Designing a nanobody against a Spirosoma DUF3224 domain-containing protein

The target, a DUF3224 domain-containing protein from Spirosoma: MKATAQRIYKSWKEDAYDELDGAPKLTQSRVRNTFVGDIEGESWEEYLMMYRSDDSCSFIGLERIIGKLGERSGSFVVQGIGTYENGMAHASLTIIPGSGTGDLIGIRGQGEYVAPKGQYSTVTLDYEFN

The starting nanobody (VHH): QVQLVESGGGVVQPGRSLRLSCAASGSTSNILLMGWYRQAPGKQRELVASIFTSDGITNYADSVKGRFTISRDNSKNTMYLQMNSLKPEDTAVYYCYAIVMKAGSWSDPSSDDYWGQGTQVTVSS

Co-folded model of the target and the binder:
């Protein structure tokens, strides 16, 4: 099954948790989102970031999505790994097995997102159920 | 702040058309998405259609695909919903909706939701 949705930032808080002179800084981002499209609902993300510069970073995190995926209601968690370069974020997504609730029990799959600076993310998932 | 004012609702016979308009005013330069939701008596509010301001990407509920068309006039900050081949099940209060970025910058990409007061559409003989 395939889903495409737009993810819109509702709030974003980012705090440095490790700064070492002469080294890339590490931050933690806490992000709340709304989804429109084949995913309808909201999400919370926790991401860890490493900045090579103000416009270049690598990140890894978890996002719990709560709402509807197609006609199914529930929640699930995706793992994201990606980079931000040249005004664009790209991430590979994995739906974590065992994270589904409600009508989403047994969900698994993978996907990606792209996020131009100052706009919404486009999220694509390829998913199935056990 | 953004204010949304709907117009164009009314009573029509099945098979006829209506066009809804939503005028946005206030701090409109940061509008990211505009759209329409509807709520029929005894039902939950549902998305009808949405359009992104940056690239015009649209989303439609399955129940309205092929009959309804959302569009936007960027010069007037006005969004339209053309509703063709109306059915009795389209009877609802239609709400204009917008998502607005708070800062319009990279340093704070967070956003707020804004709602209109609603306009009644009734499809009956």
């Amino acid at each position: 099954m395939k889903a495409t949705a737009q993810r819109i930032y509702k709030s974003w808080k980012e705090d440095a948790y490790d700064e070492l002179d002469g080294a890339p800084k590490l931050t933690q981002s806490r992000v709340r989102n709304t989804f429109v499209g084949d995913i309808e609902g909201e999400s919370w993300e926790e991401y860890l970031m490493m900045y090579r510069s103000d416009d270049s970073c690598s990140f890894i995190g978890l996002e719990r999505i709560i709402g509807k995926l197609g006609e199914r209601s529930g929640s699930f968690v995706v793992q994201g790994i990606g980079t931000y370069e040249n005004g664009m974020a790209h991430a590979s997504l994995t739906i974590i097995p065992g994270s589904g609730t409600g009508d989403l029990i047994g969900i698994r799959g993978q996907g990606e997102y792209v996020a131009p600076k100052g706009q919404y993310s486009t999220v694509t998932l390829d998913y199935e159920f056990n | 702040q953004v204010q949304l004012v709907e117009s164009g609702g009314g009573v029509v016979q099945p098979g006829r058309s209506l066009r809804l308009s939503c005028a946005a005013s206030g701090s409109t330069s940061n509008i990211l998405l505009m759209g329409w939701y509807r709520q029929a008596p005894g039902k939950q509010r549902e998305l009808v259609a949405s359009i992104f301001t940056s690239d015009g990407i649209t989303n439609y509920a399955d129940s309205v695909k092929g009959r309804f068309t959302i569009s936007r006039d960027n010069s007037k900050n006005t969004m339209y919903l053309q509703m063709n081949s109306l059915k009795p099940e389209d009877t609802a209060v239609y709400y204009c909706y917008a998502i607005v970025m708070k800062a319009g910058s990279w340093s704070d990409p967070s956003s707020d939701d804004y709602w209109g007061q609603g306009t009644q559409v009734t499809v009956s003989s």

The site combines the target's strand residues from Q6 to E14, neighboring strand residues such as V36 and Y84, and the loop from K117 to Y120. Numbering is sequential along each chain and follows no antibody scheme. All structures and outcomes here are predictions, so real binding may differ. Each trial mutates the best design so far, called the template.

Trial 1 is L32I+D55M+P109A. In the starting binder, L32 in CDR1 rests on target I8 and Y120, D55 in CDR2 hydrogen-bonds to Y120, and P109 in CDR3 lies against target Y9 and W12. The combination ranks worse. The complex cannot be modelled reliably, and no single mutation can be blamed.

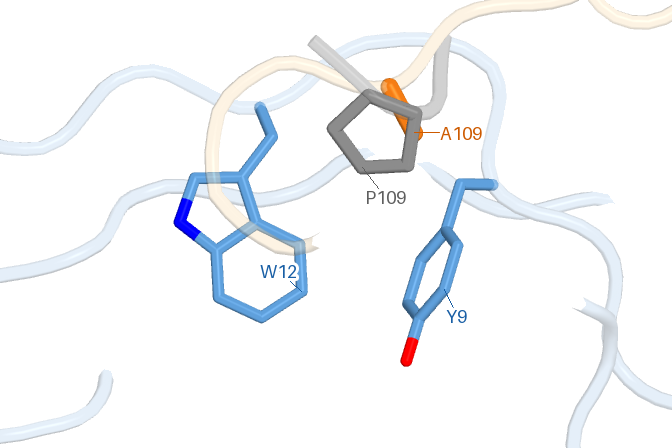
P109A beside target Y9 and W12, with the old side chain gray, the new one orange and target residues blue. The close-ups each come from a single predicted structure, whose polar contacts are dashed; the text follows the consensus of the predictions, so the two can differ.

Trial 2, S111G, changes a CDR3 serine that pairs backbones with target Y9 and K10 and makes further hydrogen bonds to both. The calculation disfavors it and finds no dependable binding mode. Glycine lacks the hydroxyl and loosens the backbone, which probably undermines the pairing.

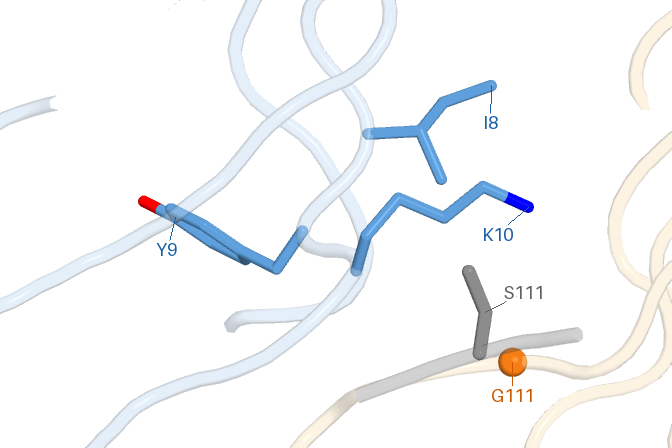
S111G with target I8, Y9 and K10.

Trial 3, P109M, replaces the proline lying on target Y9 and W12. It is expected to help and becomes the template. M109 packs against Y9 and forms a backbone hydrogen bond with W12, while binder S107 reaches target E14, although S111 loses its backbone pairing with Y9. Removing the proline ring frees an amide and may let the loop settle better.

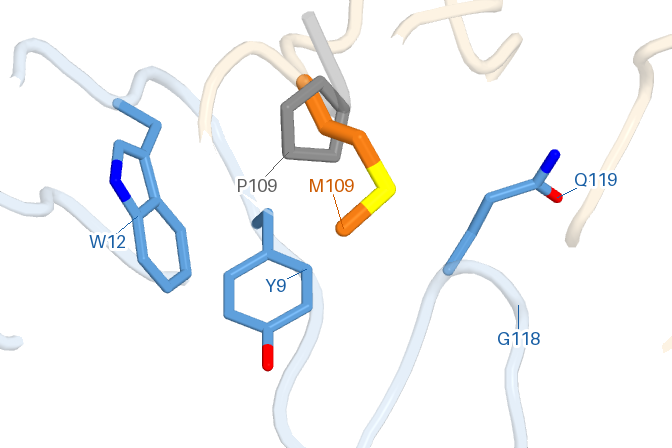
P109M with target Y9, W12, G118 and Q119.

Trial 4 is S54L+I99D+G104S. S54 in CDR2 grazes target Y120, while in CDR3, I99 touches target I8 and G104 has no steady partner. The set is favored, and all three mutations carry forward. L54 meets target Q119, D99 keeps I8 and adds a salt bridge to target K10, and S104 pairs backbones with target G118. Binder W106 also gains packing on target M49 and a hydrogen bond to Y51, though M109 loses its backbone bond to W12. The new polar links plausibly help, but their contributions cannot be separated.

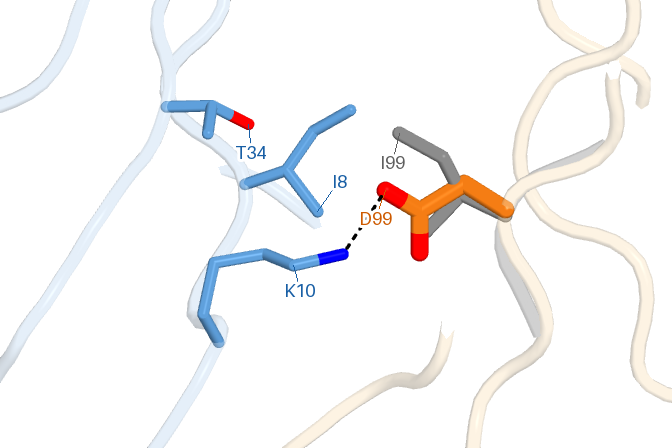
I99D with target I8, K10 and T34.

Trial 5, M109W, enlarges a side chain now touching target Y9 and W12. It is computed to be strongly unfavorable. Tryptophan keeps both partners and adds target Y84, but binder L33 and D99 come off I8, and S104 loses its bond to G118. The rigid ring seems to fit only by displacing other parts of the interface.

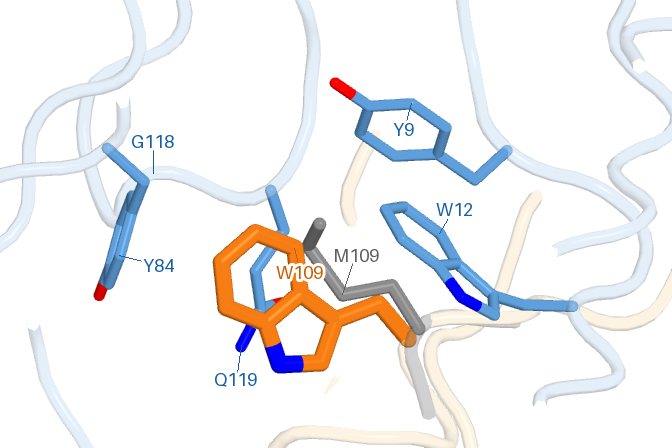
M109W with target Y9, W12 and Y84.

Trial 6, S107G, removes a CDR3 side chain that leans on target W12. It ranks far better and becomes the template. G107 only skims target W12, E14 and Y51, while M109 gains target K117 and W106 loses target C57. These contacts hardly explain so large a gain. Glycine may permit a backbone turn that suits neighboring W106.

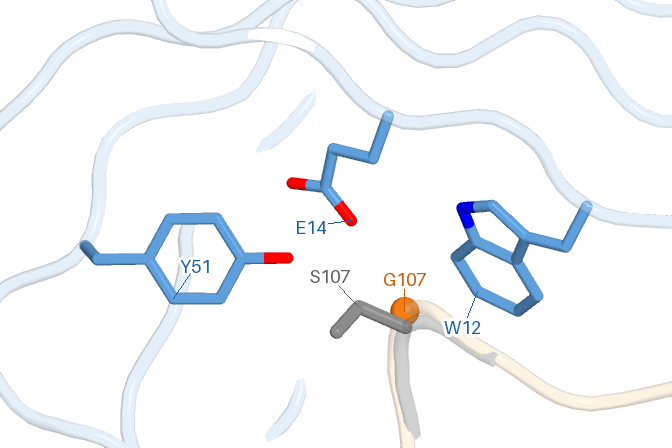
S107G with target W12, E14 and Y51.

Trial 7, D99L+G107L+S111Y, changes that lightly touching glycine, the aspartate bridging to target K10 and the serine bonded to target Y9 and K10. It is expected to hurt badly, and no credible complex emerges. Lost polar partners and added bulk are both plausible causes.

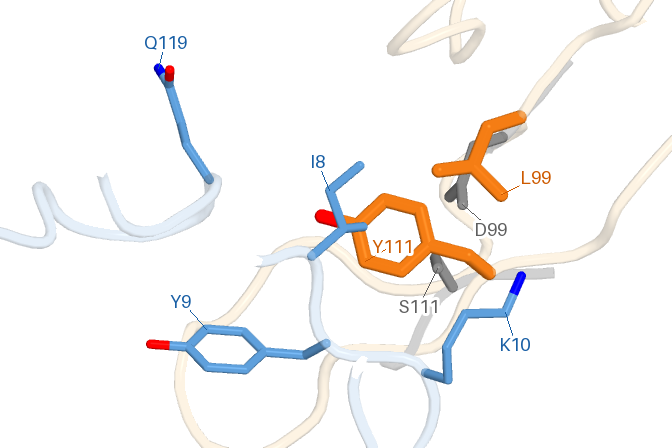
S111Y and D99L with target I8, Y9, K10 and Q119.

Trial 8 is L54R+G107S+M109Y. In the template, L54 touches target Q119, G107 makes only glancing contact, and M109 sits against target Y9, W12 and K117. The calculation strongly disfavors the set. R54 hydrogen-bonds to target Y120, and S107 and Y109 pair backbones with target E14 and W12, respectively. However, L33 and D99 leave I8, and binder M101 shifts from target G118 to Q119. The new bonds apparently come with a poorer overall fit.

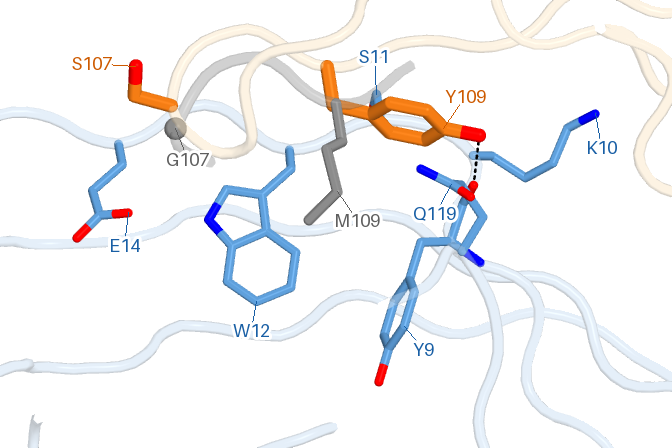
M109Y and G107S with target Y9, W12, E14 and Q119, the old binder overlaid on the new pose.

Trial 9, F52G, removes a CDR2 ring that covers target Q6, I8, V36 and Y120. It is expected to reduce affinity. G52 just brushes Y120, and S111 loses its backbone bond to target K10. Binder L33 and L47 pick up some of the ring's partners, but seemingly cannot replace its broad hydrophobic face.

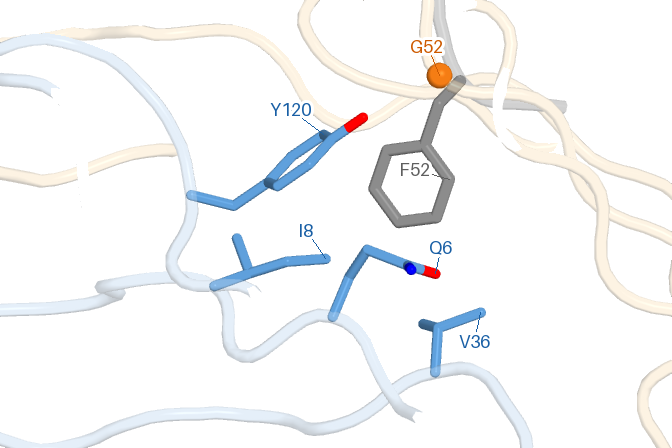
F52G with target Q6, I8, V36 and Y120.

Trial 10 is L32I alone, at a leucine now only grazing target I8 and Y120. The ranking is essentially unchanged, so the template stays. I32 packs more closely on both, while M109 loses target K117, perhaps an even trade.

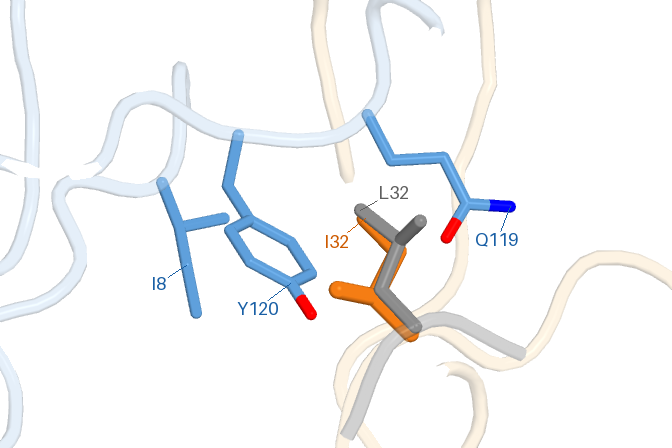
L32I with target I8, Q119 and Y120.

Trial 11, S110T, adds a methyl to a CDR3 serine in faint contact with target Y9, K10 and S11. It ranks worse, although T110 packs against K10 and S11 and W106 regains target C57. The contacts do not explain this, but a branched side chain might strain the segment beside S111.

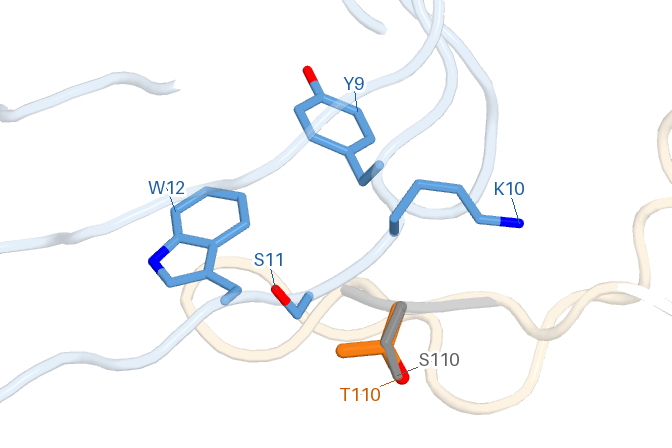
S110T with target Y9, K10, S11 and W12.

Trial 12, L33Y, changes a CDR1 leucine resting on target I8. It is computed to be about neutral and is not kept. Y33 reaches target V36 as well as I8, but D99 loses I8, so the effects may cancel.

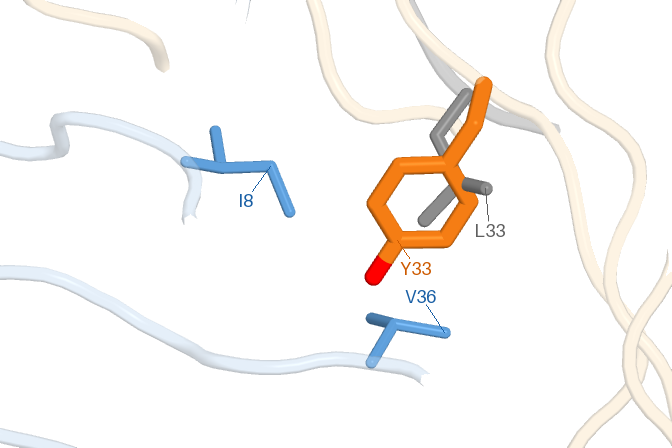
L33Y with target I8 and V36.

Trial 13, G107F, puts a ring where glycine skims target W12, E14 and Y51. It ranks far worse. F107 makes a hydrogen bond to W12 through its backbone, but W106 loses M49 and both its packing and its hydrogen bond with Y51. Bulk here probably pushes the tryptophan out of place.

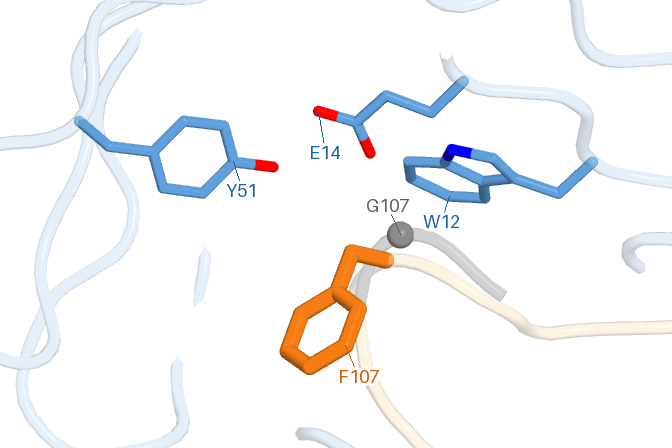
G107F with target W12, E14 and Y51.

Trial 14 is S104D+S110N+S111T. S104 pairs with target G118, S110 lightly touches target Y9 through S11, and S111 bonds to Y9 and K10. Together the mutations are expected to reduce affinity sharply. N110 bonds to the target's W12 backbone, but D104 has no stable contact, T111 lacks the backbone pairing with K10, and W106 loses M49. The larger residues may distort CDR3, though the trial cannot say which matters most.

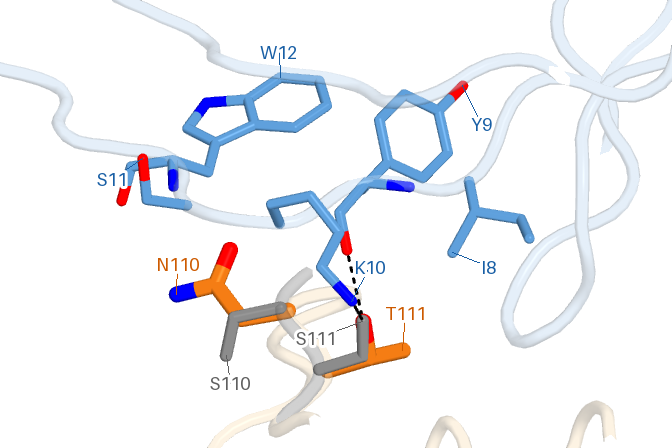
S111T and S110N with target I8 through W12.

Trial 15, L54V+D99I+M109P, shortens the leucine on target Q119 and restores the starting residues where D99 meets target I8 and K10 and M109 meets Y9, W12 and K117. It is heavily disfavored. V54 scarcely reaches Q119, I99 keeps I8 without the salt bridge, and P109 keeps Y9 and W12 without K117. Lost charge pairing and a stiffer loop would be consistent with trials 3 and 4.

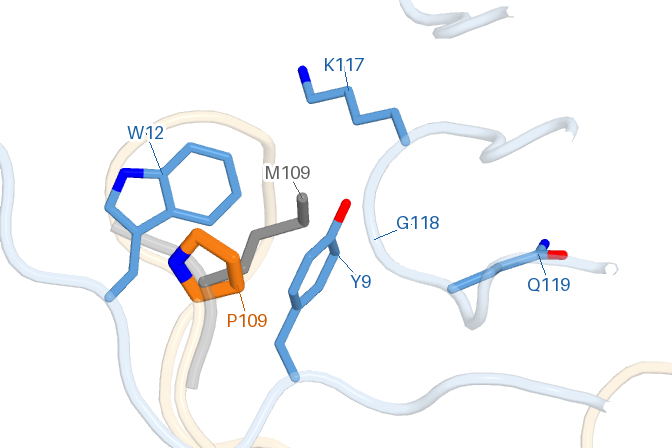
M109P with target Y9, W12 and K117 through Q119.

Trial 16, S110M, lengthens the serine that grazes target Y9, K10 and S11. It is computed to be very unfavorable. Methionine touches the same residues just as lightly, and S111 loses its backbone bond to K10. As with threonine, a larger residue may disturb how this segment lies along the target strand.

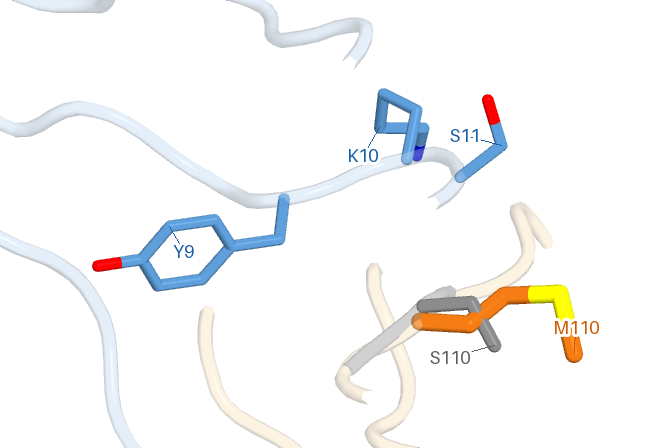
S110M with target Y9, K10 and S11.

The best design is the template from trial 6, S54L+I99D+G104S+S107G+P109M, which ranks far better than the start and has a confidently predicted interface: QVQLVESGGGVVQPGRSLRLSCAASGSTSNILLMGWYRQAPGKQRELVASIFTLDGITNYADSVKGRFTISRDNSKNTMYLQMNSLKPEDTAVYYCYADVMKASSWGDMSSDDYWGQGTQVTVSS

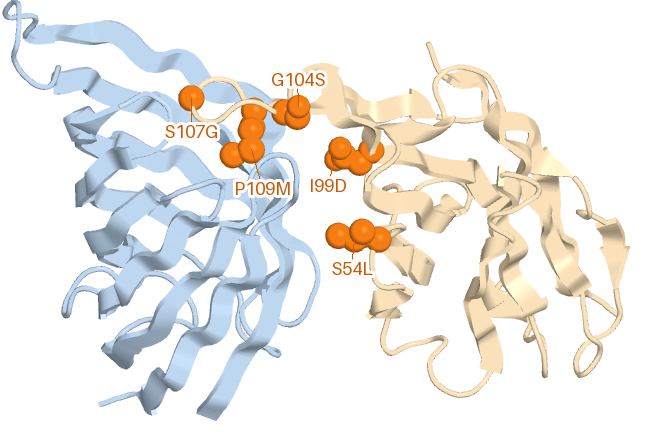
The final complex, with the target pale blue, the binder pale orange and side chains that differ from the start as orange spheres.

The predictions favor a binder whose CDR3 pairs with the target strand at Y9 and K10 through a serine at 111, with acidic D99 and D113 both meeting K10. The large aromatic W106 sits among target W12, M49, Y51, F59, Y84 and A89 and hydrogen-bonds to Y51. It is never mutated, so its importance is inferred from contacts. A second aromatic, F52, covers the patch around target I8 and V36. Binder L54, D55, M101 and S104 hold the target loop from G118 to Y120 through a mix of packing and hydrogen bonds.

Around these anchors, the calculation prefers glycine at 107, a flexible methionine at 109 and a small serine at 110, while 32 and 33 tolerate the swaps tried. It argues against bulk at 107 or 110, proline or a large aromatic at 109, and glycine at 52 or 111. An extra local contact is not expected to help when it costs the strand pairing or the seating of W106.